The target was the PTS system fructose-specific IIA component/nitrogen regulatory IIA component from Verrucomicrobiota.

Target sequence: MNLAHLLAVDQIVPEMASGEFRGAISELVEHLAAGTLPGSVTKADLVERFLRREELVSTGVGSGVAIPHTFLAGLDRVLTVFGRSRQGIDFGAHDDEPVYFVVLFVVPEAEYQLHLRTLGAIAKLFSGNEVRQRLAAAADAGEIWEILSNRSARAQTAP

Starting minibinder sequence: DDDDDDDDEVERAFKLFKEAYRENGPKMPVSEIAQELISKLKDNPELLAAINFFLDIFLLKLQ

The two are predicted to dock like this:
């Protein structure tokens, strides 16, 4: 999986301001470009879907990483926003540690099975301590994007 | 063949989730089943991500 196909520089928030879960989700959802959501869905609606989903089981998968995600009807492509927090976010992650890297993921309901491996690949990418250290040291969104693109390219897409 | 090799953790999560659901589904909320699976797994973010995603699939299908 090549994360660079899902994430452009303008989908990266290099300096997240929020230190708690609700604010973090709102901040990332507000970063979505205008016109990417189905006409019947507002950004406020989307935030509420993430909040309700998180109440069931935390999407903070450990090691400072969270992959909040939800399914959305009427969507024709996956939407992704990446955020880095220097201060750490109280996300309720399964290892009880703050979250520093958030990959927000909105999945087309009609084709959800196609994206299962994408979430797995993202989680695998961030499981490497080296990647997290490089992301923490990156100066801006451009450097973050370059790091994510290089790691995705090394993972290689299978023919 | 190639799919099996590349998707071991994701396929493992799917099998674990299905098995747990068969044993406990009518008596236990699917979110509790997911949480119990996660609590048994060590630091394996790929498995945890897959389990989270399968929870969403089951919730969608059970509606």
């Amino acid at each position: 999986m090549n994360l660079a196909h899902l994430l452009a520089v303008d989908q990266i928030v290099p300096e997240m301001a929020s230190g708690e879960f609700r604010g973090a989700i709102s901040e990332l959802v507000e970063h979505l470009a205008a016109g990417t959501l189905p006409g019947s869905v507002t950004k406020a609606d989307l935030v509420e879907r993430f909040l309700r989903r998180e109440e069931l089981v935390s999407t903070g998968v450990g090691s400072g990483v969270a992959i909040p995600h939800t399914f959305l009807a009427g969507l024709d492509r996956v939407l992704t926003v990446f955020g880095r927090s220097r201060q750490g976010i109280d996300f309720g992650a399964h290892d009880d540690e703050p979250v520093y890297f958030v990959v927000l993921f909105v999945v087309p309901e009609a084709e959800y099975q196609l994206h299962l491996r994408t979430l797995g690949a993202i989680a695998k990418l961030f499981s490497g301590n080296e990647v997290r250290q490089r992301l923490a040291a990156a100066a801006d969104a451009g450097e973050i994007w370059e790091i994510l693109s290089n790691r995705s390219a090394r993972a290689q897409t299978a023919p | 063949d190639d799919d099996d090799d590349d998707d071991d953790e994701v396929e493992r999560a799917f099998k674990l989730f299905k098995e747990a659901y068969r044993e406990n589904g009518p008596k236990m909320p699917v979110s509790e089943i997911a949480q119990e699976l996660i609590s048994k797994l060590k630091d394996n973010p790929e498995l945890l991500a897959a389990i989270n995603f399968f929870l969403d699939i089951f919730l969608l299908k059970l509606q």

All structures and changes in binding were computational predictions, not laboratory measurements.

## Step 1: Phe53 and Ile57

In the binder's third helix, phenylalanine 53 was mutated to glutamine and isoleucine 57 to leucine. Both had contacted target Phe71 and Tyr112, and Phe53 also reached target Leu116 and Leu119. The pair ranked far worse than the start and was dropped. No reliable complex emerged. Replacing an aromatic ring with a polar amide probably left a hydrophobic patch poorly covered, although the mutations were not separated.

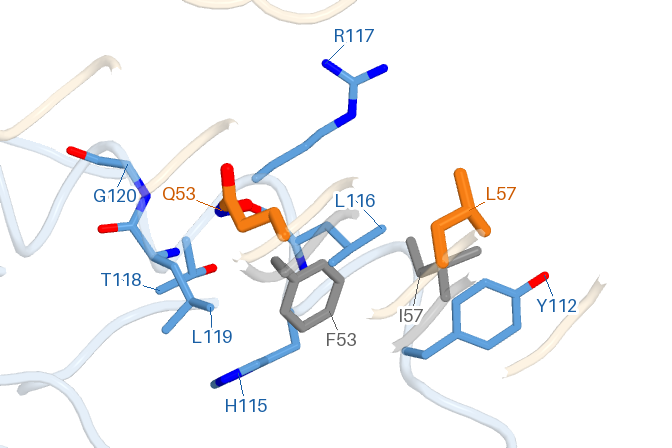
Phenylalanine 53 to glutamine and isoleucine 57 to leucine near target Tyr112, Leu116 and Leu119, with old side chains gray, new ones orange and target residues blue. These views use one predicted model apiece and draw its polar contacts as dashes; the text goes by what most predictions agree on, which may be fewer bonds.

## Step 2: Phe53

Binder phenylalanine 53, in that same patch, was mutated alone to arginine. This was predicted to be highly deleterious, so the starting design stayed. The binder could not be placed with confidence, plausibly because a charge is costly to bury among leucines and aromatic rings.

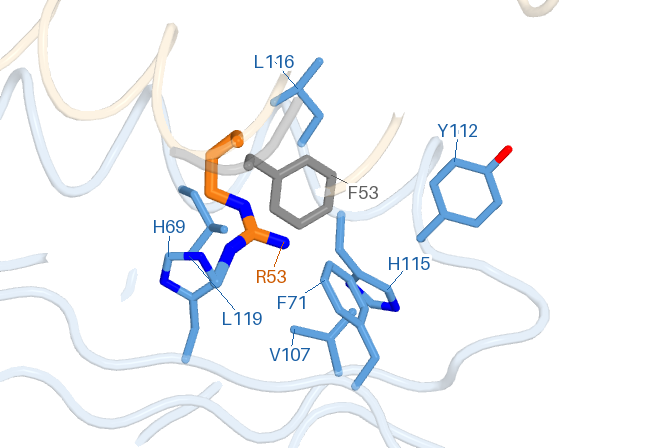
Phenylalanine 53 to arginine, with target Phe71, Tyr112, Leu116 and Leu119.

## Step 3: Leu55

Binder leucine 55, which lay against target Val57, was changed to proline. The variant ranked worse and was set aside. Its binding position was uncertain. Proline lacks a backbone amide hydrogen and may have distorted the third helix, which carried most of the interface.

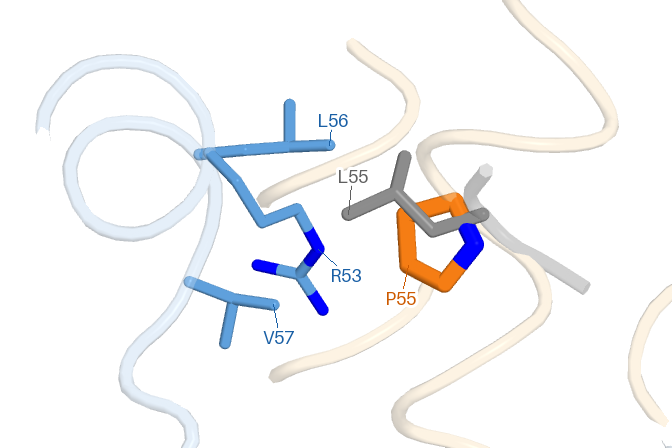
Leucine 55 to proline beside target Arg53, Leu56 and Val57.

## Step 4: Phe14 and Glu46

This step changed binder phenylalanine 14 to arginine and glutamate 46 to methionine. Phe14, in the first helix, had no consistent target contact, while Glu46 met target Gly120 and Lys124. The pair was predicted to be neutral and was not kept. Arg14 found no partner, and Met46 retained the old contacts while adding target Ala123, suggesting that a negative charge was dispensable there.

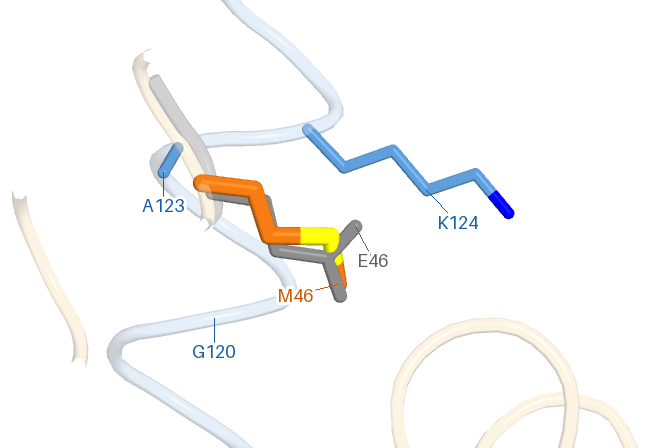
Glutamate 46 to methionine, with target Gly120, Ala123 and Lys124.

## Step 5: Ser39, Phe53 and Leu55

Binder serine 39 went to glutamate, phenylalanine 53 to tyrosine and leucine 55 to phenylalanine. Ser39, in the second helix, had no lasting target contact; Phe53 occupied the hydrophobic patch, and Leu55 touched target Val57. The combination was expected to reduce affinity and was discarded. Without a dependable complex, the loss could not be traced to any one mutation.

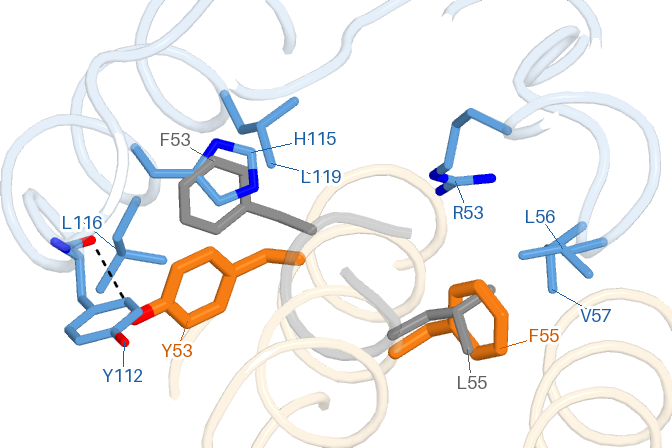
Phenylalanine 53 to tyrosine and leucine 55 to phenylalanine near target Val57, Tyr112 and Leu116.

## Step 6: Ala34, Gln35 and Leu48

The binder mutations were alanine 34 to valine, glutamine 35 to leucine and leucine 48 to phenylalanine. Ala34 had grazed target Val57, Gln35 had grazed target Val57 and His94, and Leu48 had rested against target Val61 and His94. Ranking far worse, the variant was rejected. No clear binding arrangement was found; added bulk may have crowded these target loops.

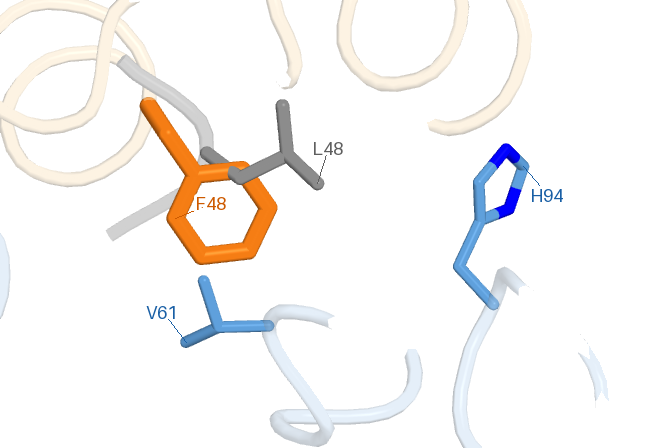
Leucine 48 to phenylalanine beside target Val61 and His94.

## Step 7: Pro45 and Leu48

Early in the binder's third helix, proline 45 was mutated to isoleucine and leucine 48 to valine. Pro45 had contacted target Val61 and Ser127, and Leu48 target Val61 and His94. The pair ranked better and became the best design so far. Ile45 additionally reached target Gly62, Val48 kept only target Val61, and binder Glu46 shifted from target Gly120 to Ala123. Together, the branched side chains may have fitted the loop more closely.

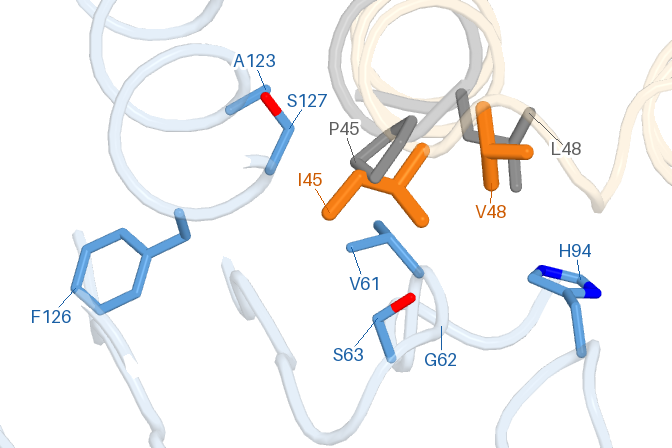
Proline 45 to isoleucine and leucine 48 to valine, with target Val61, Gly62, His94 and Ser127.

## Step 8: Ser39 and Phe53

Binder serine 39 was again changed to glutamate and phenylalanine 53 to tyrosine. Ser39 still lacked a partner, while Phe53 touched target Phe71, Leu116 and Leu119. The pair was predicted to be beneficial and was carried forward.

Tyr53 kept those contacts, added target His69, Tyr112 and His115, and hydrogen-bonded to the Tyr112 backbone. Binder Glu11 gained a salt bridge with target Arg117. Glu39 made no stable contact, so the tyrosine, a ring tipped with a hydroxyl, was the likelier contributor. The loss in step 5 might therefore have reflected Phe55 or the earlier residues at binder positions 45 and 48.

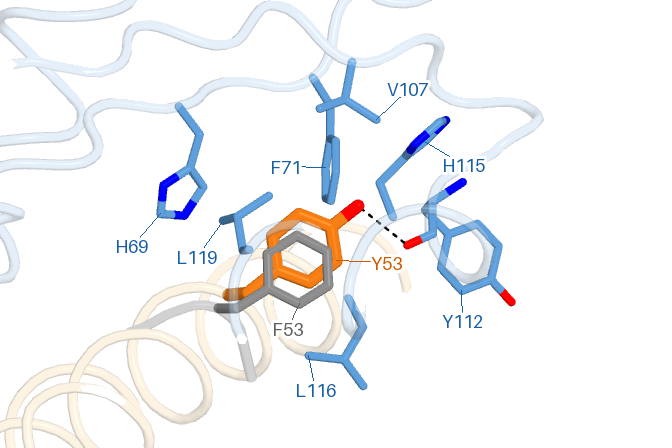
Phenylalanine 53 to tyrosine among target His69, Phe71, Tyr112 and His115.

## Step 9: Lys61

Near the binder's C terminus, lysine 61, which leaned on target Tyr112, was mutated to glutamate. The charge reversal was predicted to be tolerated but was not adopted. Glu61 kept the contact and hydrogen-bonded to that tyrosine, perhaps gaining little because water competes for exposed polar groups.

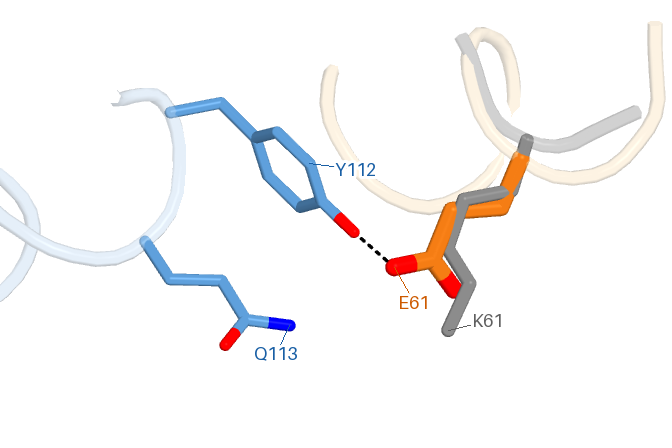
Lysine 61 to glutamate near target Tyr112 and Gln113.

## Step 10: Phe14 and Lys42

Binder phenylalanine 14 went to arginine and lysine 42 to arginine. Phe14 had no regular partner, and Lys42, in a loop, brushed target His94. The variant ranked about level with the best design so far, which was retained. Arg42 hydrogen-bonded to the target His94 backbone and Arg14 grazed target Leu116, but binder Phe54 lost its contact with that leucine. These changes may have offset each other.

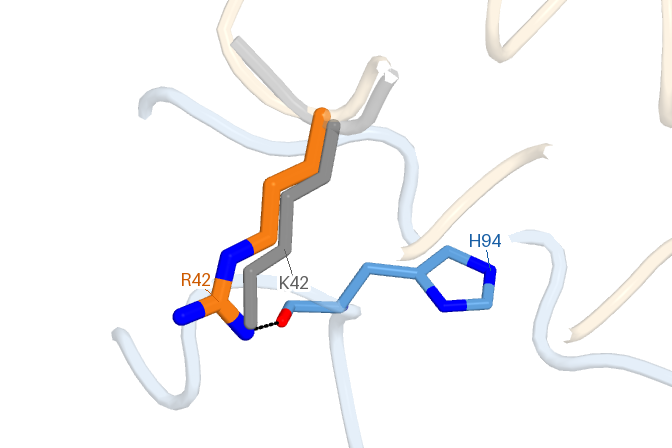
Lysine 42 to arginine beside target His94.

## Step 11: Val48, Ala50 and Asp56

This step changed binder valine 48 to tyrosine, alanine 50 to isoleucine and aspartate 56 to tryptophan. Val48 had touched target Val61, and Ala50 just reached target Leu116. Asp56 had lain against target Phe71, with a salt bridge to target Arg53 and a hydrogen bond to target His69. Predicted to be severely damaging, the set was dropped.

Tyr48 hydrogen-bonded to the target Ser58 backbone, and Ile50 met target Gly120. Trp56 contacted target Arg53, Leu56 and Phe71 without the aspartate's polar bonds. Their loss was a plausible cause, as was crowding by Tyr48.

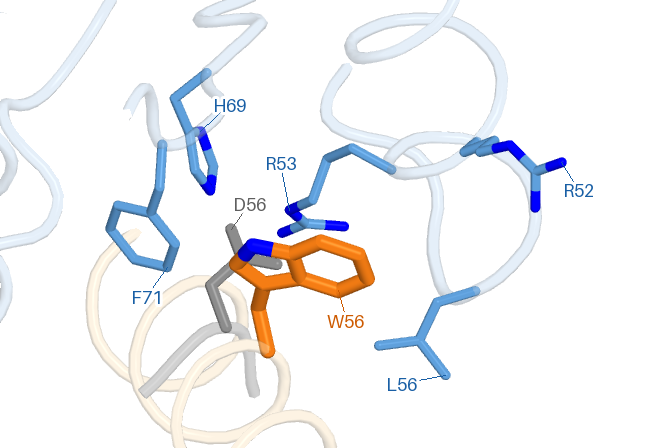
Aspartate 56 to tryptophan, with target Arg53, Leu56, His69 and Phe71.

## Step 12: Ala49 and Asp56

Binder alanine 49 was mutated to leucine and aspartate 56 to isoleucine. Ala49 had lightly contacted target Val61, Ile67, Leu119 and Ala123, while Asp56 bonded to target Arg53 and His69. The pair ranked far worse and was not kept. Leu49 pressed against target Ile67, Leu119 and Ala123, and binder Tyr53 lost target His115. Ile56 touched target Arg53 and Phe71 but could form no salt bridge. Lost charge pairing, excess bulk at position 49, or both could have been responsible.

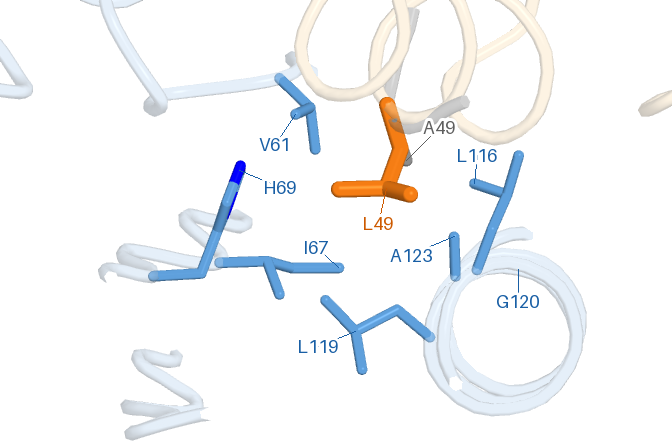
Alanine 49 to leucine among target Val61, Ile67, Leu119 and Ala123.

## Step 13: Asp6

In the binder's first helix, aspartate 6, which had no persistent target contact, was changed to asparagine. The prediction was neutral, and the aspartate stayed. Asn6 likewise engaged nothing consistently, which probably explained the indifference.

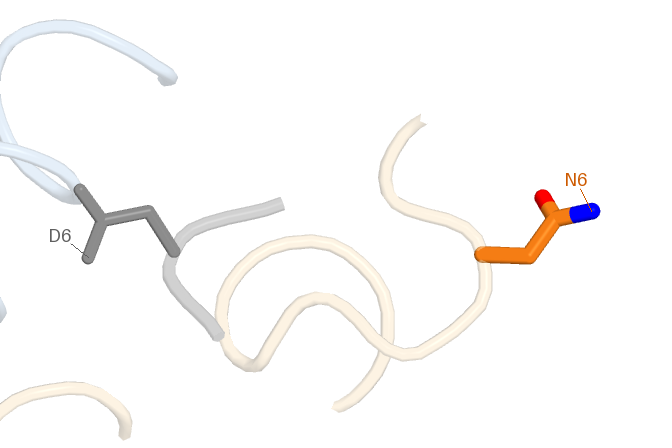
Aspartate 6 to asparagine, with the old binder overlaid on the new pose and no target residue near enough to draw.

## Step 14: Ala50

Binder alanine 50, in marginal contact with target Leu116, was mutated to leucine. This was expected to enhance affinity and gave a new best design so far. Leu50 settled against target Gly120, although binder Glu11 lost its salt bridge to target Arg117 and binder Asn52 its contact with target His69. Glycine leaves an open spot on a helix surface, which leucine probably covered better than alanine. Isoleucine had reached it in step 11, where the accompanying mutations may have masked any benefit.

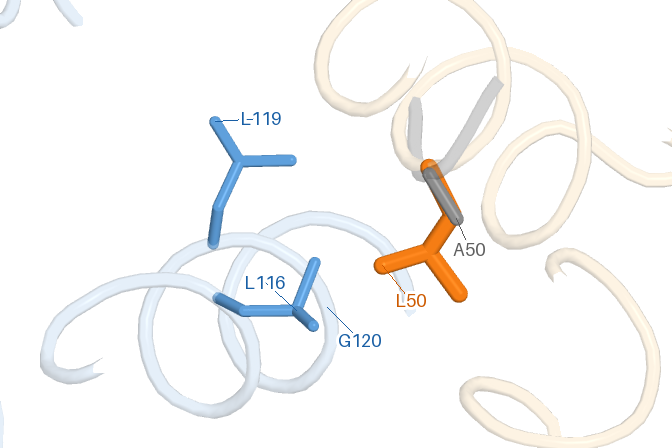
Alanine 50 to leucine near target Leu116, Leu119 and Gly120.

## Step 15: Ile38 and Ala49

Binder isoleucine 38 went to tyrosine and alanine 49 to tryptophan. Ile38, in the second helix, had contacted target His94, while Ala49 skimmed target Val61, Ile67, Leu119 and Ala123. The pair was predicted to be strongly deleterious and was rejected. Tyr38 kept target His94, and Trp49 met target Val61, Ile67 and Ala123. However, binder Ile45 lost target Val61 and Gly62, and binder Tyr53 lost its packing against target Tyr112. The large indole may have wedged the helix away.

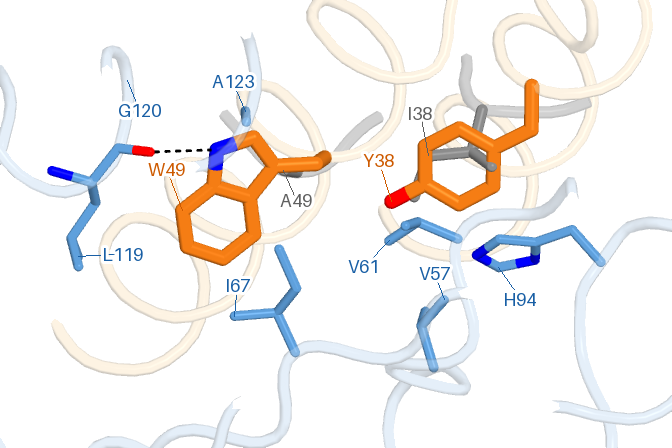
Alanine 49 to tryptophan and isoleucine 38 to tyrosine, with target Val61, Ile67, His94 and Ala123.

## Step 16: Asp1, Glu46 and Phe54

The binder mutations were aspartate 1 to serine, glutamate 46 to glutamine and phenylalanine 54 to leucine. Asp1 had no stable partner, Glu46 touched target Ala123 and Lys124, and Phe54 touched target Leu116. The set was predicted to be advantageous and was kept. Ser1 remained unengaged, Leu54 preserved the old contact, and binder Asn52 regained target His69. Gln46 lay against target Gly120 and Lys124 and hydrogen-bonded to the glycine's backbone. An amide can donate such a bond where a carboxylate cannot, which may have helped, though no mutation was tested alone.

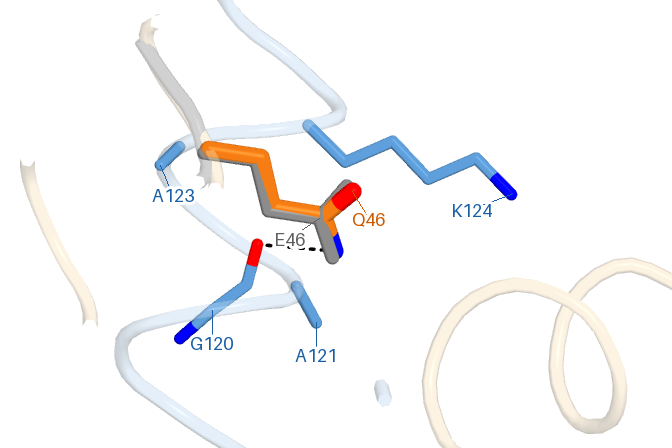
Glutamate 46 to glutamine beside target Gly120, Ala123 and Lys124.

## The resulting design

Step 16 gave the best design overall, which ranked far better than the start and had a confidently predicted interface. It carried the new residues Ser1, Glu39, Ile45, Gln46, Val48, Leu50, Tyr53 and Leu54.

Final sequence: SDDDDDDDEVERAFKLFKEAYRENGPKMPVSEIAQELIEKLKDNIQLVALINYLLDIFLLKLQ

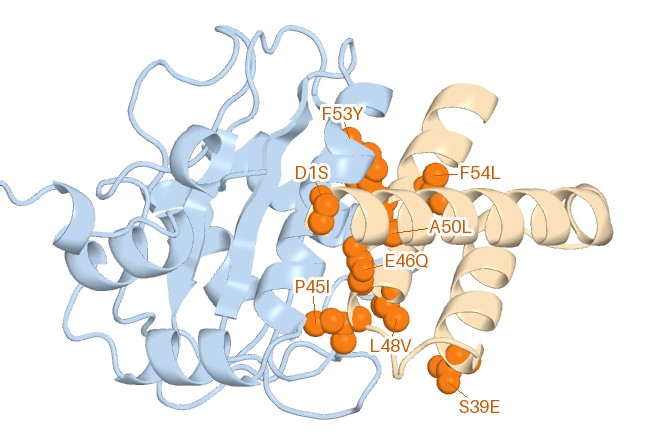
The final complex, with the target pale blue, the binder pale orange and side chains that differ from the start as orange spheres.

The predictions favored an interface carried by the binder's third helix. At its center was an aromatic residue at position 53, preferably tyrosine, lying against target Phe71, Leu116 and Leu119 and bonding to the target Tyr112 backbone. Aliphatic binder residues surrounded it: Ile45 and Val48 on target Val61, Leu50 on target Gly120, Leu54 on target Leu116, Leu55 on target Val57, and Ile57 and Leu60 on target Phe71 and Tyr112.

The favored polar groups were an amide at binder position 46 and a carboxylate at 56, facing target Arg53 and His69. Binder Asn52, never varied, hydrogen-bonded to target Arg53 and Ser58. First-helix aspartates paired with target Arg117 and Lys124 in the final model, though their value was not established.

The predictions disfavored arginine at binder position 53 and proline at 55. On evidence from combined mutations only, they also disfavored glutamine at 53, aromatic residues at 48, large side chains at 49 and hydrophobic replacements for Asp56.